# Reshaping a nanobody interface with cytidine deaminase

The starting design was a nanobody modelled against cytidine deaminase, the enzyme that converts cytidine to uridine.

Target sequence: MKIEQLIVEAKKARELAYVPYSKFKVGAALLTKGGSVYRGCNIENAAYSMCNCAERTALFKAYSEGETEFAALAVIADTPRPVPPCGACRQVIAELCPGDMKVILANLSGDIKIVTVNELLPEAFAAEDMHE

Starting nanobody: QWQLVESGGGLVQAGGSLRLSCTASGFSIRSYDMGWYRQTAGNEREWVAFIDTDRFIMYADSVEGRFTISRDNAKNTVYLQMNSLKPEDTAVYYCAAERRGYSGGYKVDYWGQGTPVTVSS

This is the structural model for those sequences.
Amino acid sequence: MKIEQLIVEAKKARELAYVPYSKFKVGAALLTKGGSVYRGCNIENAAYSMCNCAERTALFKAYSEGETEFAALAVIADTPRPVPPCGACRQVIAELCPGDMKVILANLSGDIKIVTVNELLPEAFAAEDMHE
Amino acid sequence: QWQLVESGGGLVQAGGSLRLSCTASGFSIRSYDMGWYRQTAGNEREWVAFIDTDRFIMYADSVEGRFTISRDNAKNTVYLQMNSLKPEDTAVYYCAAERRGYSGGYKVDYWGQGTPVTVSS
């Protein structure tokens, strides 16, 4: 499956988001190594700790169906730059996905950034030599 | 009450360097994801660089390898080091403070006023 096709699946998933509190829809599409696609969207709750991100929705759905080997993850939102996952979702992604797996970050304007799972969890000192 | 103020822009020859600073007042950047954007006349604002609260960093492809974003939460300041500047980098540069919502959502809470950068050939 091509990267563009996975982004389309994430975009479809985004339309189903339940976001009465933030009004901010996020979509995700998870590609398994077997070629299956699991879609997710963010689902909010009035109790903040019970909110579930699009990425986690897709990952938990796949795991609960016995799919544990993943090839790529796409995430899309209406943002002025490609949307990165939140910190909680980065922890779940790092736990369940290979460190070298591609994560495709997109917005609705056609901006795309591809990173690896390892890049989503930056170490504090990895940035220290970049600011002078 | 709340503001972001950019500084460090100016005129520079191609191949040169500039360091932009963006200092917040009235709020702490510690809980904000920070970004740099740029805009040329007649065009939409273009994303340049992003650094979140956990120090995850990403750059637009057009600047990767030449620009470096960093943050100093103690000084309430974000920086953009711009090296190997090209005439195509000529724009007004804006700093943005972006807040995460409940479920990973984003909105830009604050925009700076902009600092012009001109790269002459």
């Amino acid at each position: 499956m091509k990267i563009e096709q996975l982004i389309v699946e994430a975009k479809k998933a985004r339309e189903l988001a339940y976001v009465p509190y933030s009004k901010f829809k996020v979509g995700a599409a998870l590609l398994t190594k077997g070629g299956s696609v699991y879609r997710g969207c963010n689902i909010e709750n009035a109790a903040y700790s019970m909110c579930n991100c699009a990425e986690r929705t897709a990952l938990f759905k796949a795991y609960s169906e016995g799919e544990t080997e993943f090839a790529a993850l796409a995430v899309i939102a209406d943002t002025p730059r490609p949307v990165p996952p939140c910190g909680a979702c980065r922890q779940v992604i790092a736990e369940l996905c290979p460190g070298d797996m591609k994560v495709i970050l997109a917005n609705l304007s056609g901006d795309i950034k591809i990173v690896t799972v390892n890049e989503l969890l930056p170490e504090a000192f990895a940035a220290e030599d970049m600011h002078e | 009450q709340w503001q972001l103020v950019e500084s460090g822009g100016g005129l520079v020859q191609a191949g040169g360097s500039l360091r932009l600073s963006c200092t917040a007042s009235g709020f702490s950047i510690r809980s904000y994801d920070m970004g740099w954007y740029r805009q040329t006349a007649g065009n939409e604002r273009e994303w340049v660089a992003f650094i979140d609260t956990d120090r995850f960093i990403m750059y637009a492809d057009s600047v990767e390898g030449r620009f470096t974003i960093s943050r100093d939460n103690a000084k309430n300041t974000v920086y953009l080091q711009m090296n190997s500047l090209k005439p195509e980098d000529t724009a007004v540069y804006y700093c943005a403070a972006e807040r995460r919502g409940y479920s990973g959502g984003y909105k830009v809470d604050y925009w700076g006023q902009g600092t012009p950068v001109t790269v002459s050939s």

All structures and binding outcomes here were predicted by computation, and none came from an experiment. Residues are numbered sequentially along each chain, without an antibody scheme.

The nanobody sat across a proline-rich target loop, with its Tyr37, Trp47, Phe50, Phe56 and Met58 covering the target's Pro80, Arg81, Pro82 and Pro84. Its acidic residues formed salt bridges: Asp52 with target Arg90, Glu98 with target Arg81, and Asp61 and Glu64 with target Lys113. Its third binding loop, CDR3, reached toward target Tyr21, Phe24 and Tyr48.

Each mutant was built on the best design so far and compared with it.

## 1. F50L+R55Y+R100K+Y102R

This mutant was computed to be unfavorable. Binder Phe50 had rested on target Arg81 and Pro84, and binder Tyr102 against target Tyr21 and Tyr48. Losing both rings may have hurt, but no reliable pose emerged to show it.

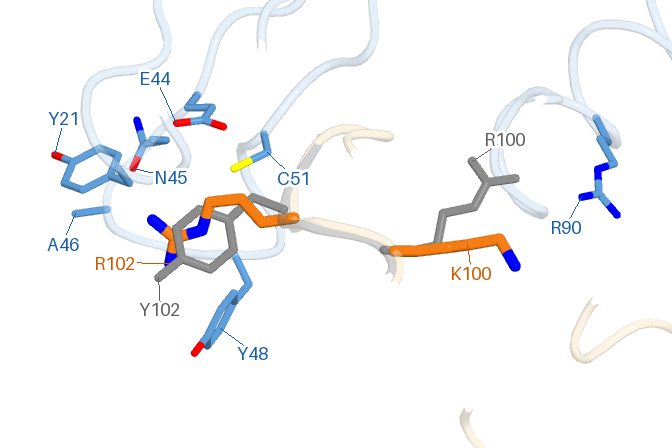
Y102R and R100K near target Tyr21, Tyr48 and Arg90, with old side chains gray, new ones orange and target residues blue. Only one of the repeated predictions is pictured each time, with dashes for its possible hydrogen bonds; the discussion ignores those that don't recur across predictions.

## 2. F56I+Y59E

The computed effect of this pair was unfavorable, and its placement was uncertain. Binder Phe56 had spanned target Pro84, Arg90, Glu119 and Leu120, a patch that isoleucine may cover less well. Binder Tyr59 had bonded to target Lys113 through its backbone, which says little about side-chain preference.

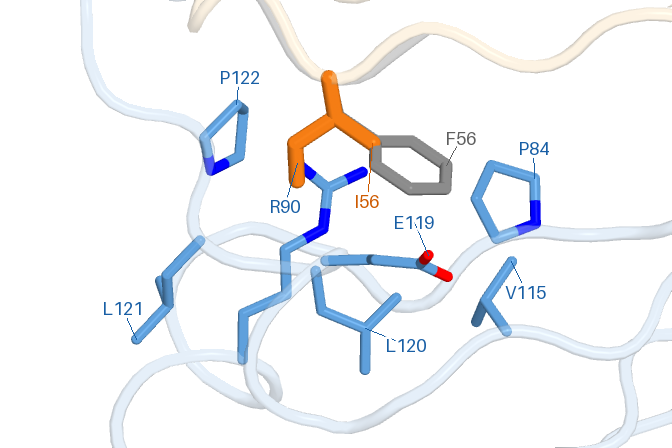
F56I laid onto the earlier pose, near target Pro84, Arg90 and Leu120.

## 3. D54G+R55Y+R100Y+S103G

These substitutions were computed to be about neutral and were not kept. In a shifted pose, binder Tyr100 preserved arginine's hydrogen bond to the target Pro84 backbone, while Gly103 lost serine's bonds to target Asn42 and Glu44. Binder Phe56 traded target Pro84 for Leu105 and Val115, perhaps offsetting the losses.

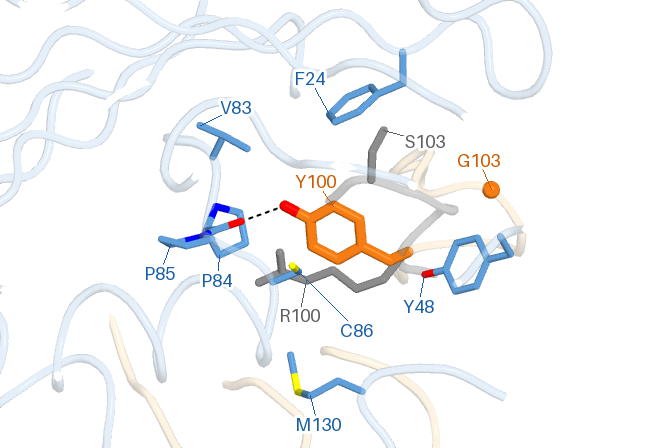
R100Y and S103G beside target Tyr48, Pro84, Pro85 and Cys86.

## 4. D54Y+S103A

Little computed change followed from this pair, so the starting design stayed. Binder Tyr54 settled against target Gly87, while Ala103 touched target Glu44 without serine's hydrogen bonds. That hydroxyl again appeared dispensable.

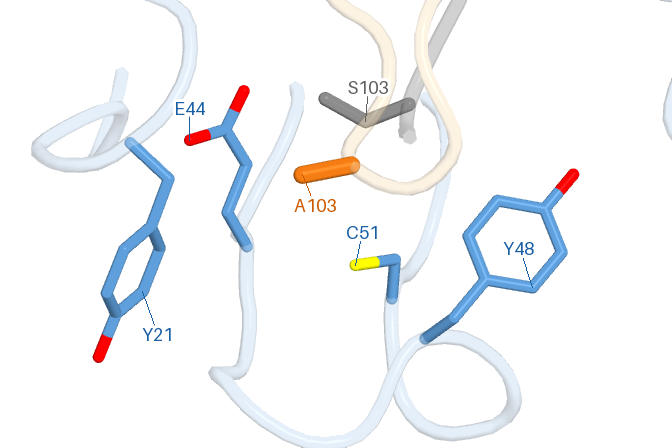
S103A near target Glu44 and Tyr48, with the old binder laid onto the new pose.

## 5. M58Y+R100M

This combination was computed to be strongly unfavorable and could not be placed reliably. Binder Met58 had fitted against target Pro82, Pro84 and Lys113, where a rigid ring may fit worse than a flexible chain. Methionine at binder position 100 also lacked arginine's hydrogen-bonding groups.

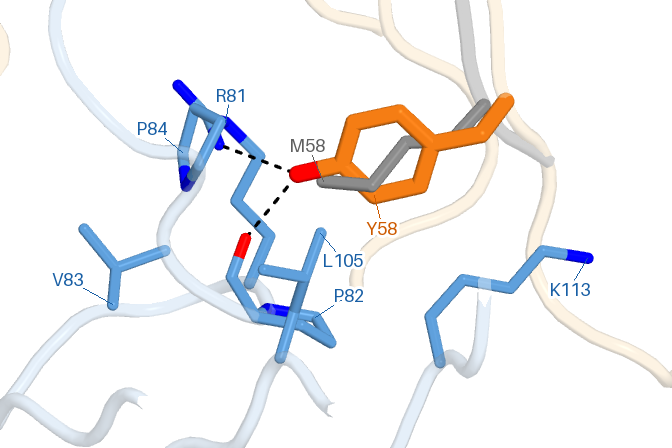
M58Y among target Pro82, Pro84 and Lys113.

## 6. R100K+S103A+G104R+Y106F

Computed to be favorable, this mutant became the best design so far. Binder Phe106 kept target Phe24 and exchanged Arg81 and Pro84 for Thr79 and Pro80, while binder Ala103 met target Tyr48. Neither Lys100 nor Arg104 of the binder held a lasting contact. Removing binder Arg100 from beside target Arg90 may have eased repulsion, although earlier mutants that removed it had not improved.

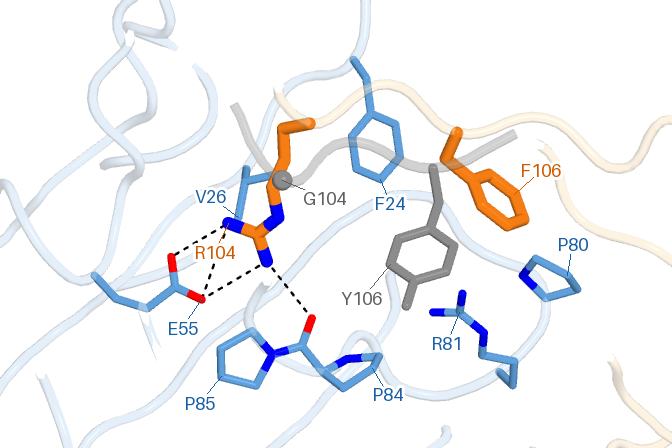
Y106F and G104R near target Phe24, Glu55, Pro80 and Arg81.

## 7. R30K+R55Q+F56M+R104Y

Against the updated design, this set was computed to be unfavorable. Binder Gln55 lost arginine's salt bridge to target Glu128, and Met56 lost the ring's contacts with target Leu105 and Glu119 while gaining Pro122. Either loss could have mattered, whereas binder positions 30 and 104 made little or no contact.

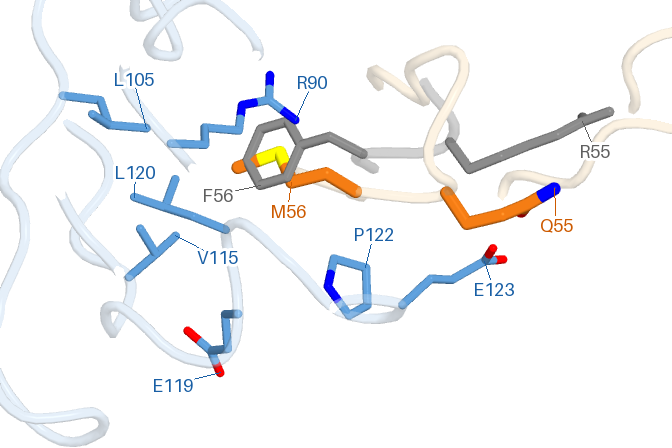
F56M and R55Q near target Arg90, Leu120 and Pro122.

## 8. M58T+F106Y

The computed outcome of these two substitutions was strongly unfavorable, with no dependable pose. Short, branched threonine probably could not match the reach of binder Met58 across target Pro82, Pro84 and Lys113, though its effect was not isolated.

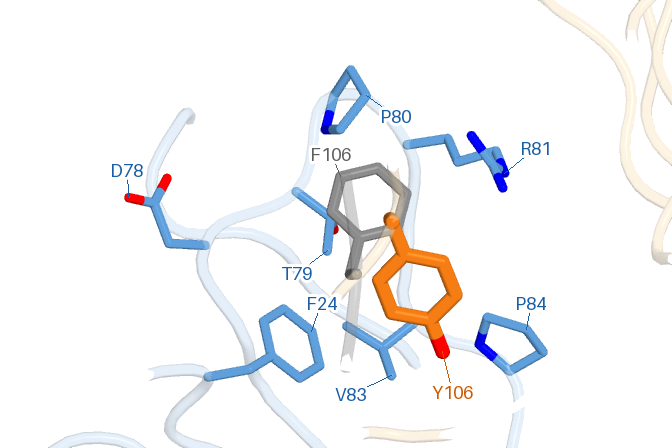
F106Y near target Phe24, Thr79, Pro80 and Arg81.

## 9. R104K+G105R

This pair was also computed to be strongly unfavorable. Binder Arg104 had lacked a stable partner and Gly105 had only grazed target Ser22 and Phe24, so the contacts offered no explanation. Glycine's small size or flexibility may have mattered, but the mutant's pose was unresolved.

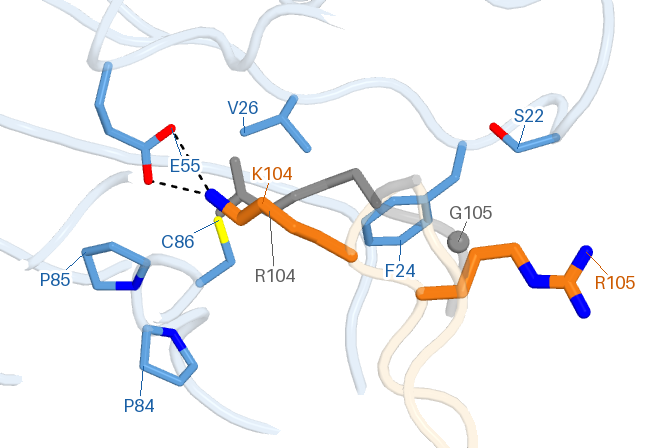
R104K and G105R near target Ser22, Phe24 and Glu55.

## 10. R104G+F106R

Together these substitutions were computed to be unfavorable. Binder Phe106 had lain against target Phe24, Thr79 and Pro80. Its replacement touched target Pro84 and brought a positive charge close to Arg81 and Arg90, suggesting that aromatic packing had been exchanged for repulsion.

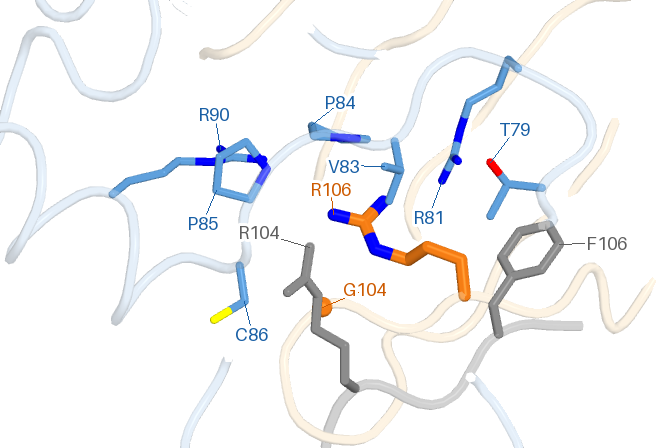
F106R and R104G near target Arg81, Pro84 and Arg90.

## 11. D54Y+M58S+A103G+F106Y

This mutant was computed to be strongly unfavorable and gave no trustworthy pose. Serine offered little to replace binder Met58's nonpolar contact with target Pro82 and Pro84, making it a plausible cause among the four changes.

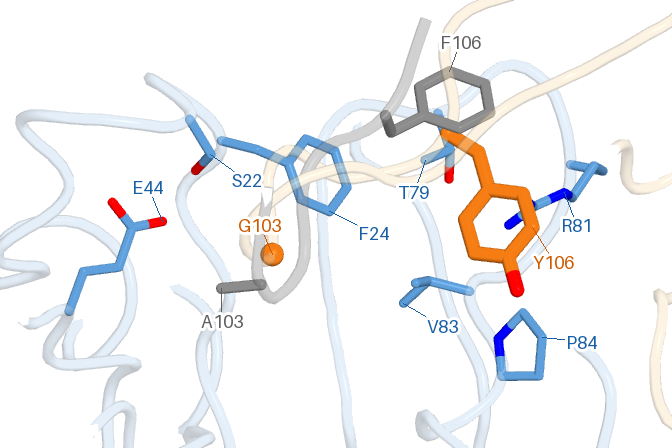
F106Y and A103G laid onto the earlier pose, near target Phe24, Glu44 and Arg81.

## 12. I57T+A103G

The computed effect was favorable, and both substitutions were carried forward. Binder position 57 had no persistent contact before or after, and Gly103 only brushed target Tyr48, so the benefit was probably indirect. Binder Arg104 now reached target Pro85 and the Gly105 backbone bonded to target Arg81, although binder Phe106 left target Thr79 and Pro80.

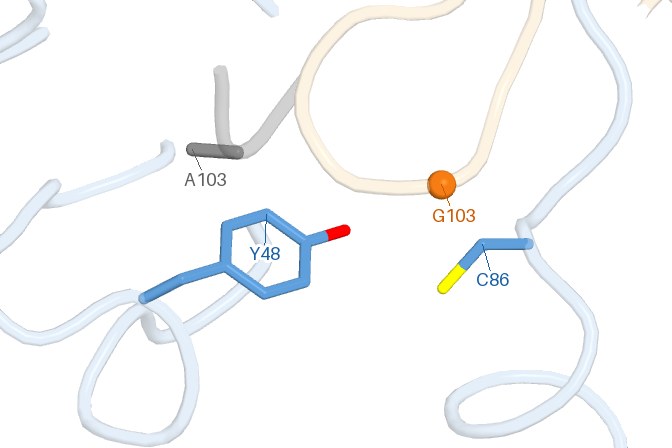
A103G near target Tyr48 and Cys86, with the old binder laid onto the new pose.

## 13. M58T+G103S+R104G+F106R

These four changes were computed to be strongly unfavorable, leaving the pose uncertain. They removed binder Arg104, by then salt-bridged to target Glu55, along with the side chains through which binder Met58 and Phe106 had covered target Pro82, Pro84 and Phe24. Any of these losses could have contributed.

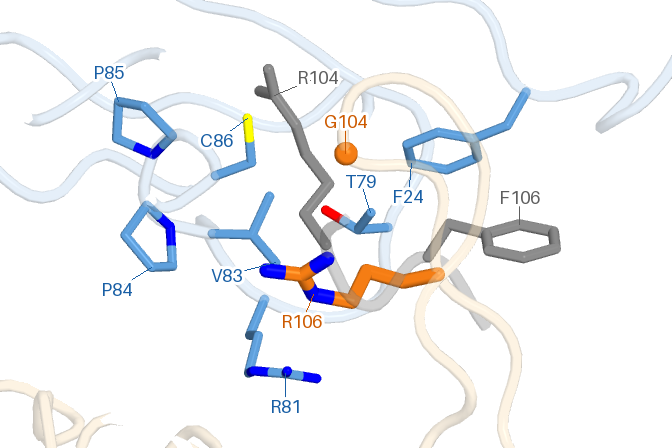
R104G and F106R near target Phe24, Arg81 and Pro85.

## 14. G101H+F106Y

This pair was computed to be favorable and gave the new best design so far. Binder Tyr106 kept target Phe24, regained Thr79 and Pro80, and hydrogen-bonded to Arg81, a setting suited to a ring with a polar tip. Binder His101 only skimmed the surface. As the pose shifted, binder Lys100 met target Ser22 and Phe24, while Arg104 lost its bridge to target Glu55. Since mutants 8 and 11 also carried F106Y, their Met58 replacements looked more suspect.

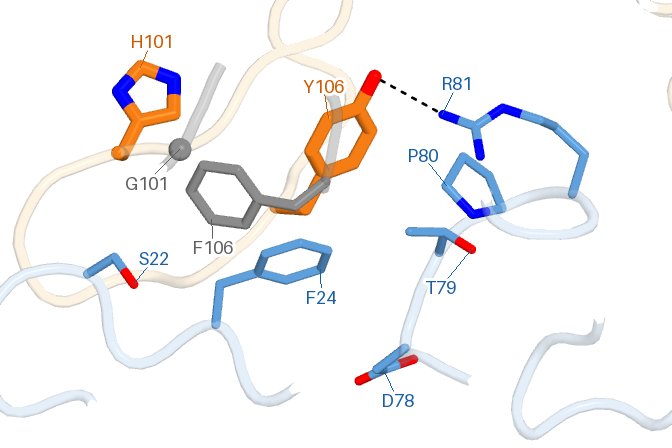
F106Y and G101H beside target Ser22, Phe24, Pro80 and Arg81.

## 15. D54W+R55Y+F56Y+G105Q

A strongly unfavorable result was computed for this set, with no credible placement. Binder Gly105 had made a backbone-to-backbone hydrogen bond with target Ser22, a close approach that glutamine might obstruct. The added hydroxyl at binder position 56 may also have been ill suited to target Pro84 and Leu120.

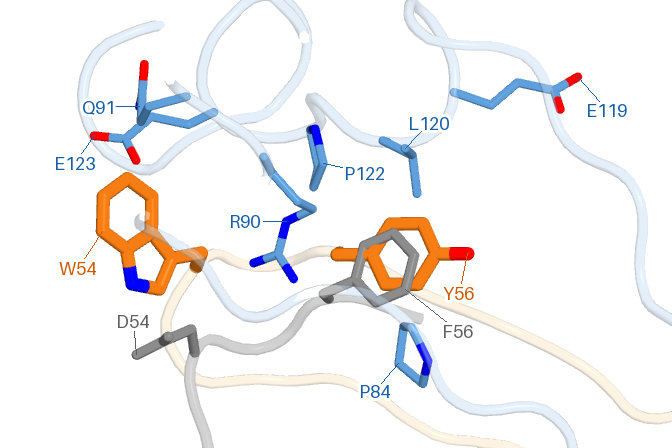
F56Y and D54W near target Pro84, Arg90 and Leu120.

## 16. F50Y+F56I+Y59M+Y102D

Changing these four aromatic residues was computed to be strongly unfavorable. Binder Phe50 and Phe56 had both contacted target Pro84, and Tyr102 had leaned on target Tyr21. Several packing sites were probably disturbed at once, but no firm pose was available to check.

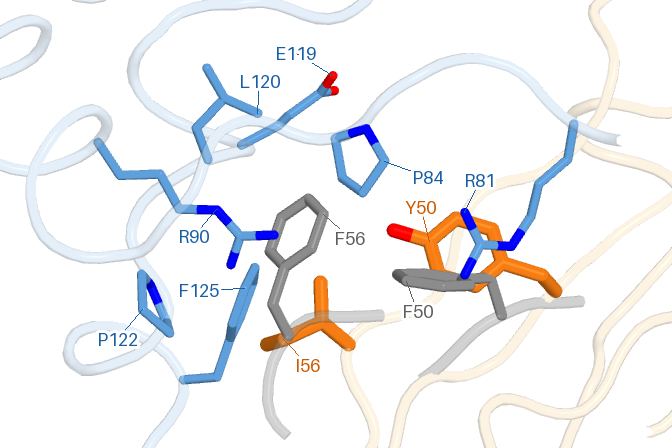
F56I and F50Y near target Arg81, Pro84 and Leu120.

## 17. R104S+G105Y

This mutant was computed to be strongly unfavorable despite making new contacts. Binder Ser104 bonded to target Asn42, and Tyr105 lay against target Ser22 and Phe24. However, glycine's backbone bond disappeared, the pose shifted, and binder Lys100 lost those same two partners, suggesting that the ring had displaced it.

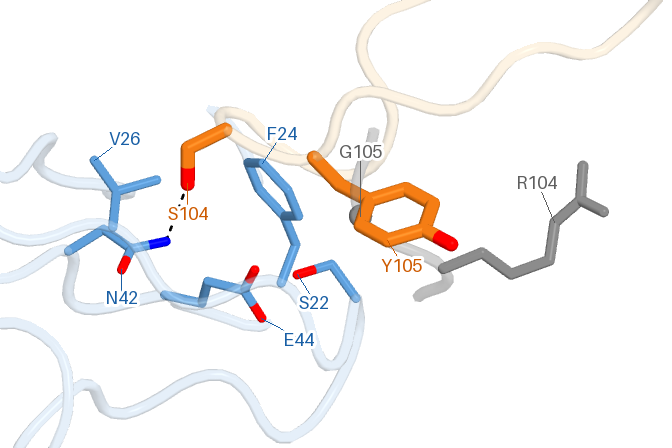
R104S and G105Y near target Ser22, Phe24 and Asn42, with the old binder laid onto the new pose.

## 18. R55L+V108F

The computed effect of this pair was strongly unfavorable. Binder Leu55 still touched target Phe125, but Phe108 lost valine's contact with target Pro80. The pose moved, separating binder Lys100 and Tyr102 from target Tyr21, Ser22 and Phe24, perhaps because the larger ring did not fit.

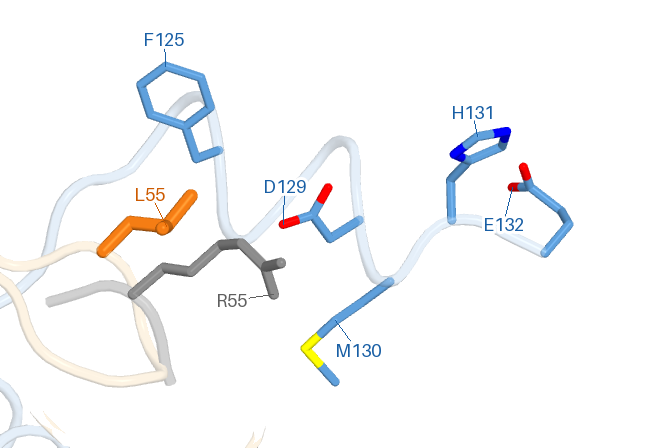
R55L near target Phe125 and Met130.

## What this target wants from a binder

The best design overall was mutant 14, computed to be far more favorable than the start. It carried I57T+R100K+G101H+S103G+G104R, with position 106 back at tyrosine.

Final nanobody: QWQLVESGGGLVQAGGSLRLSCTASGFSIRSYDMGWYRQTAGNEREWVAFIDTDRFTMYADSVEGRFTISRDNAKNTVYLQMNSLKPEDTAVYYCAAERKHYGRGYKVDYWGQGTPVTVSS

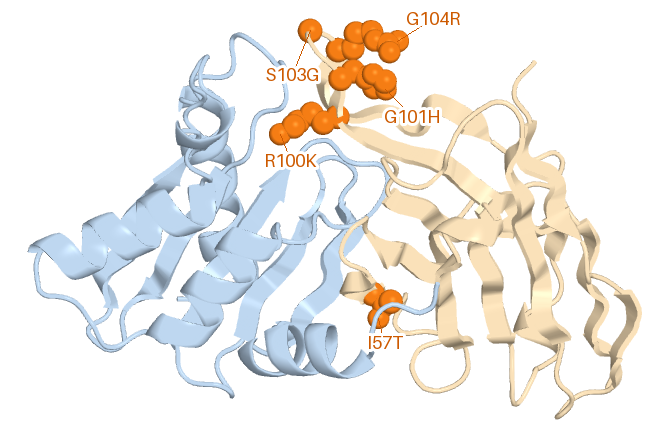
The final complex, with the target pale blue, the binder pale orange and side chains that differ from the start as orange spheres.

The predictions favored nonpolar cover for the target loop from Pro80 to Pro84, supplied by binder Tyr37, Trp47, Phe50 and Phe56, flexible Met58 and compact Val108. Every mutant replacing Phe56 or Met58 fared worse, though neither was changed alone. Binder Asp52, Asp61, Glu64 and Glu98 matched the target's positive charges but were never varied.

In CDR3, the favored design placed Tyr102 against target Tyr21, and Tyr106 against target Phe24 and Arg81. Its Lys100 lay along target Ser22 and Phe24, while its Gly103 and Gly105 bonded to the target backbone.

The predictions argued against arginine at binder position 106, near target Arg81 and Arg90, against bulk at 105 or 108, and against exchanging the ring at 102 for a charge. Each preference remains an inference from substitutions made in combination.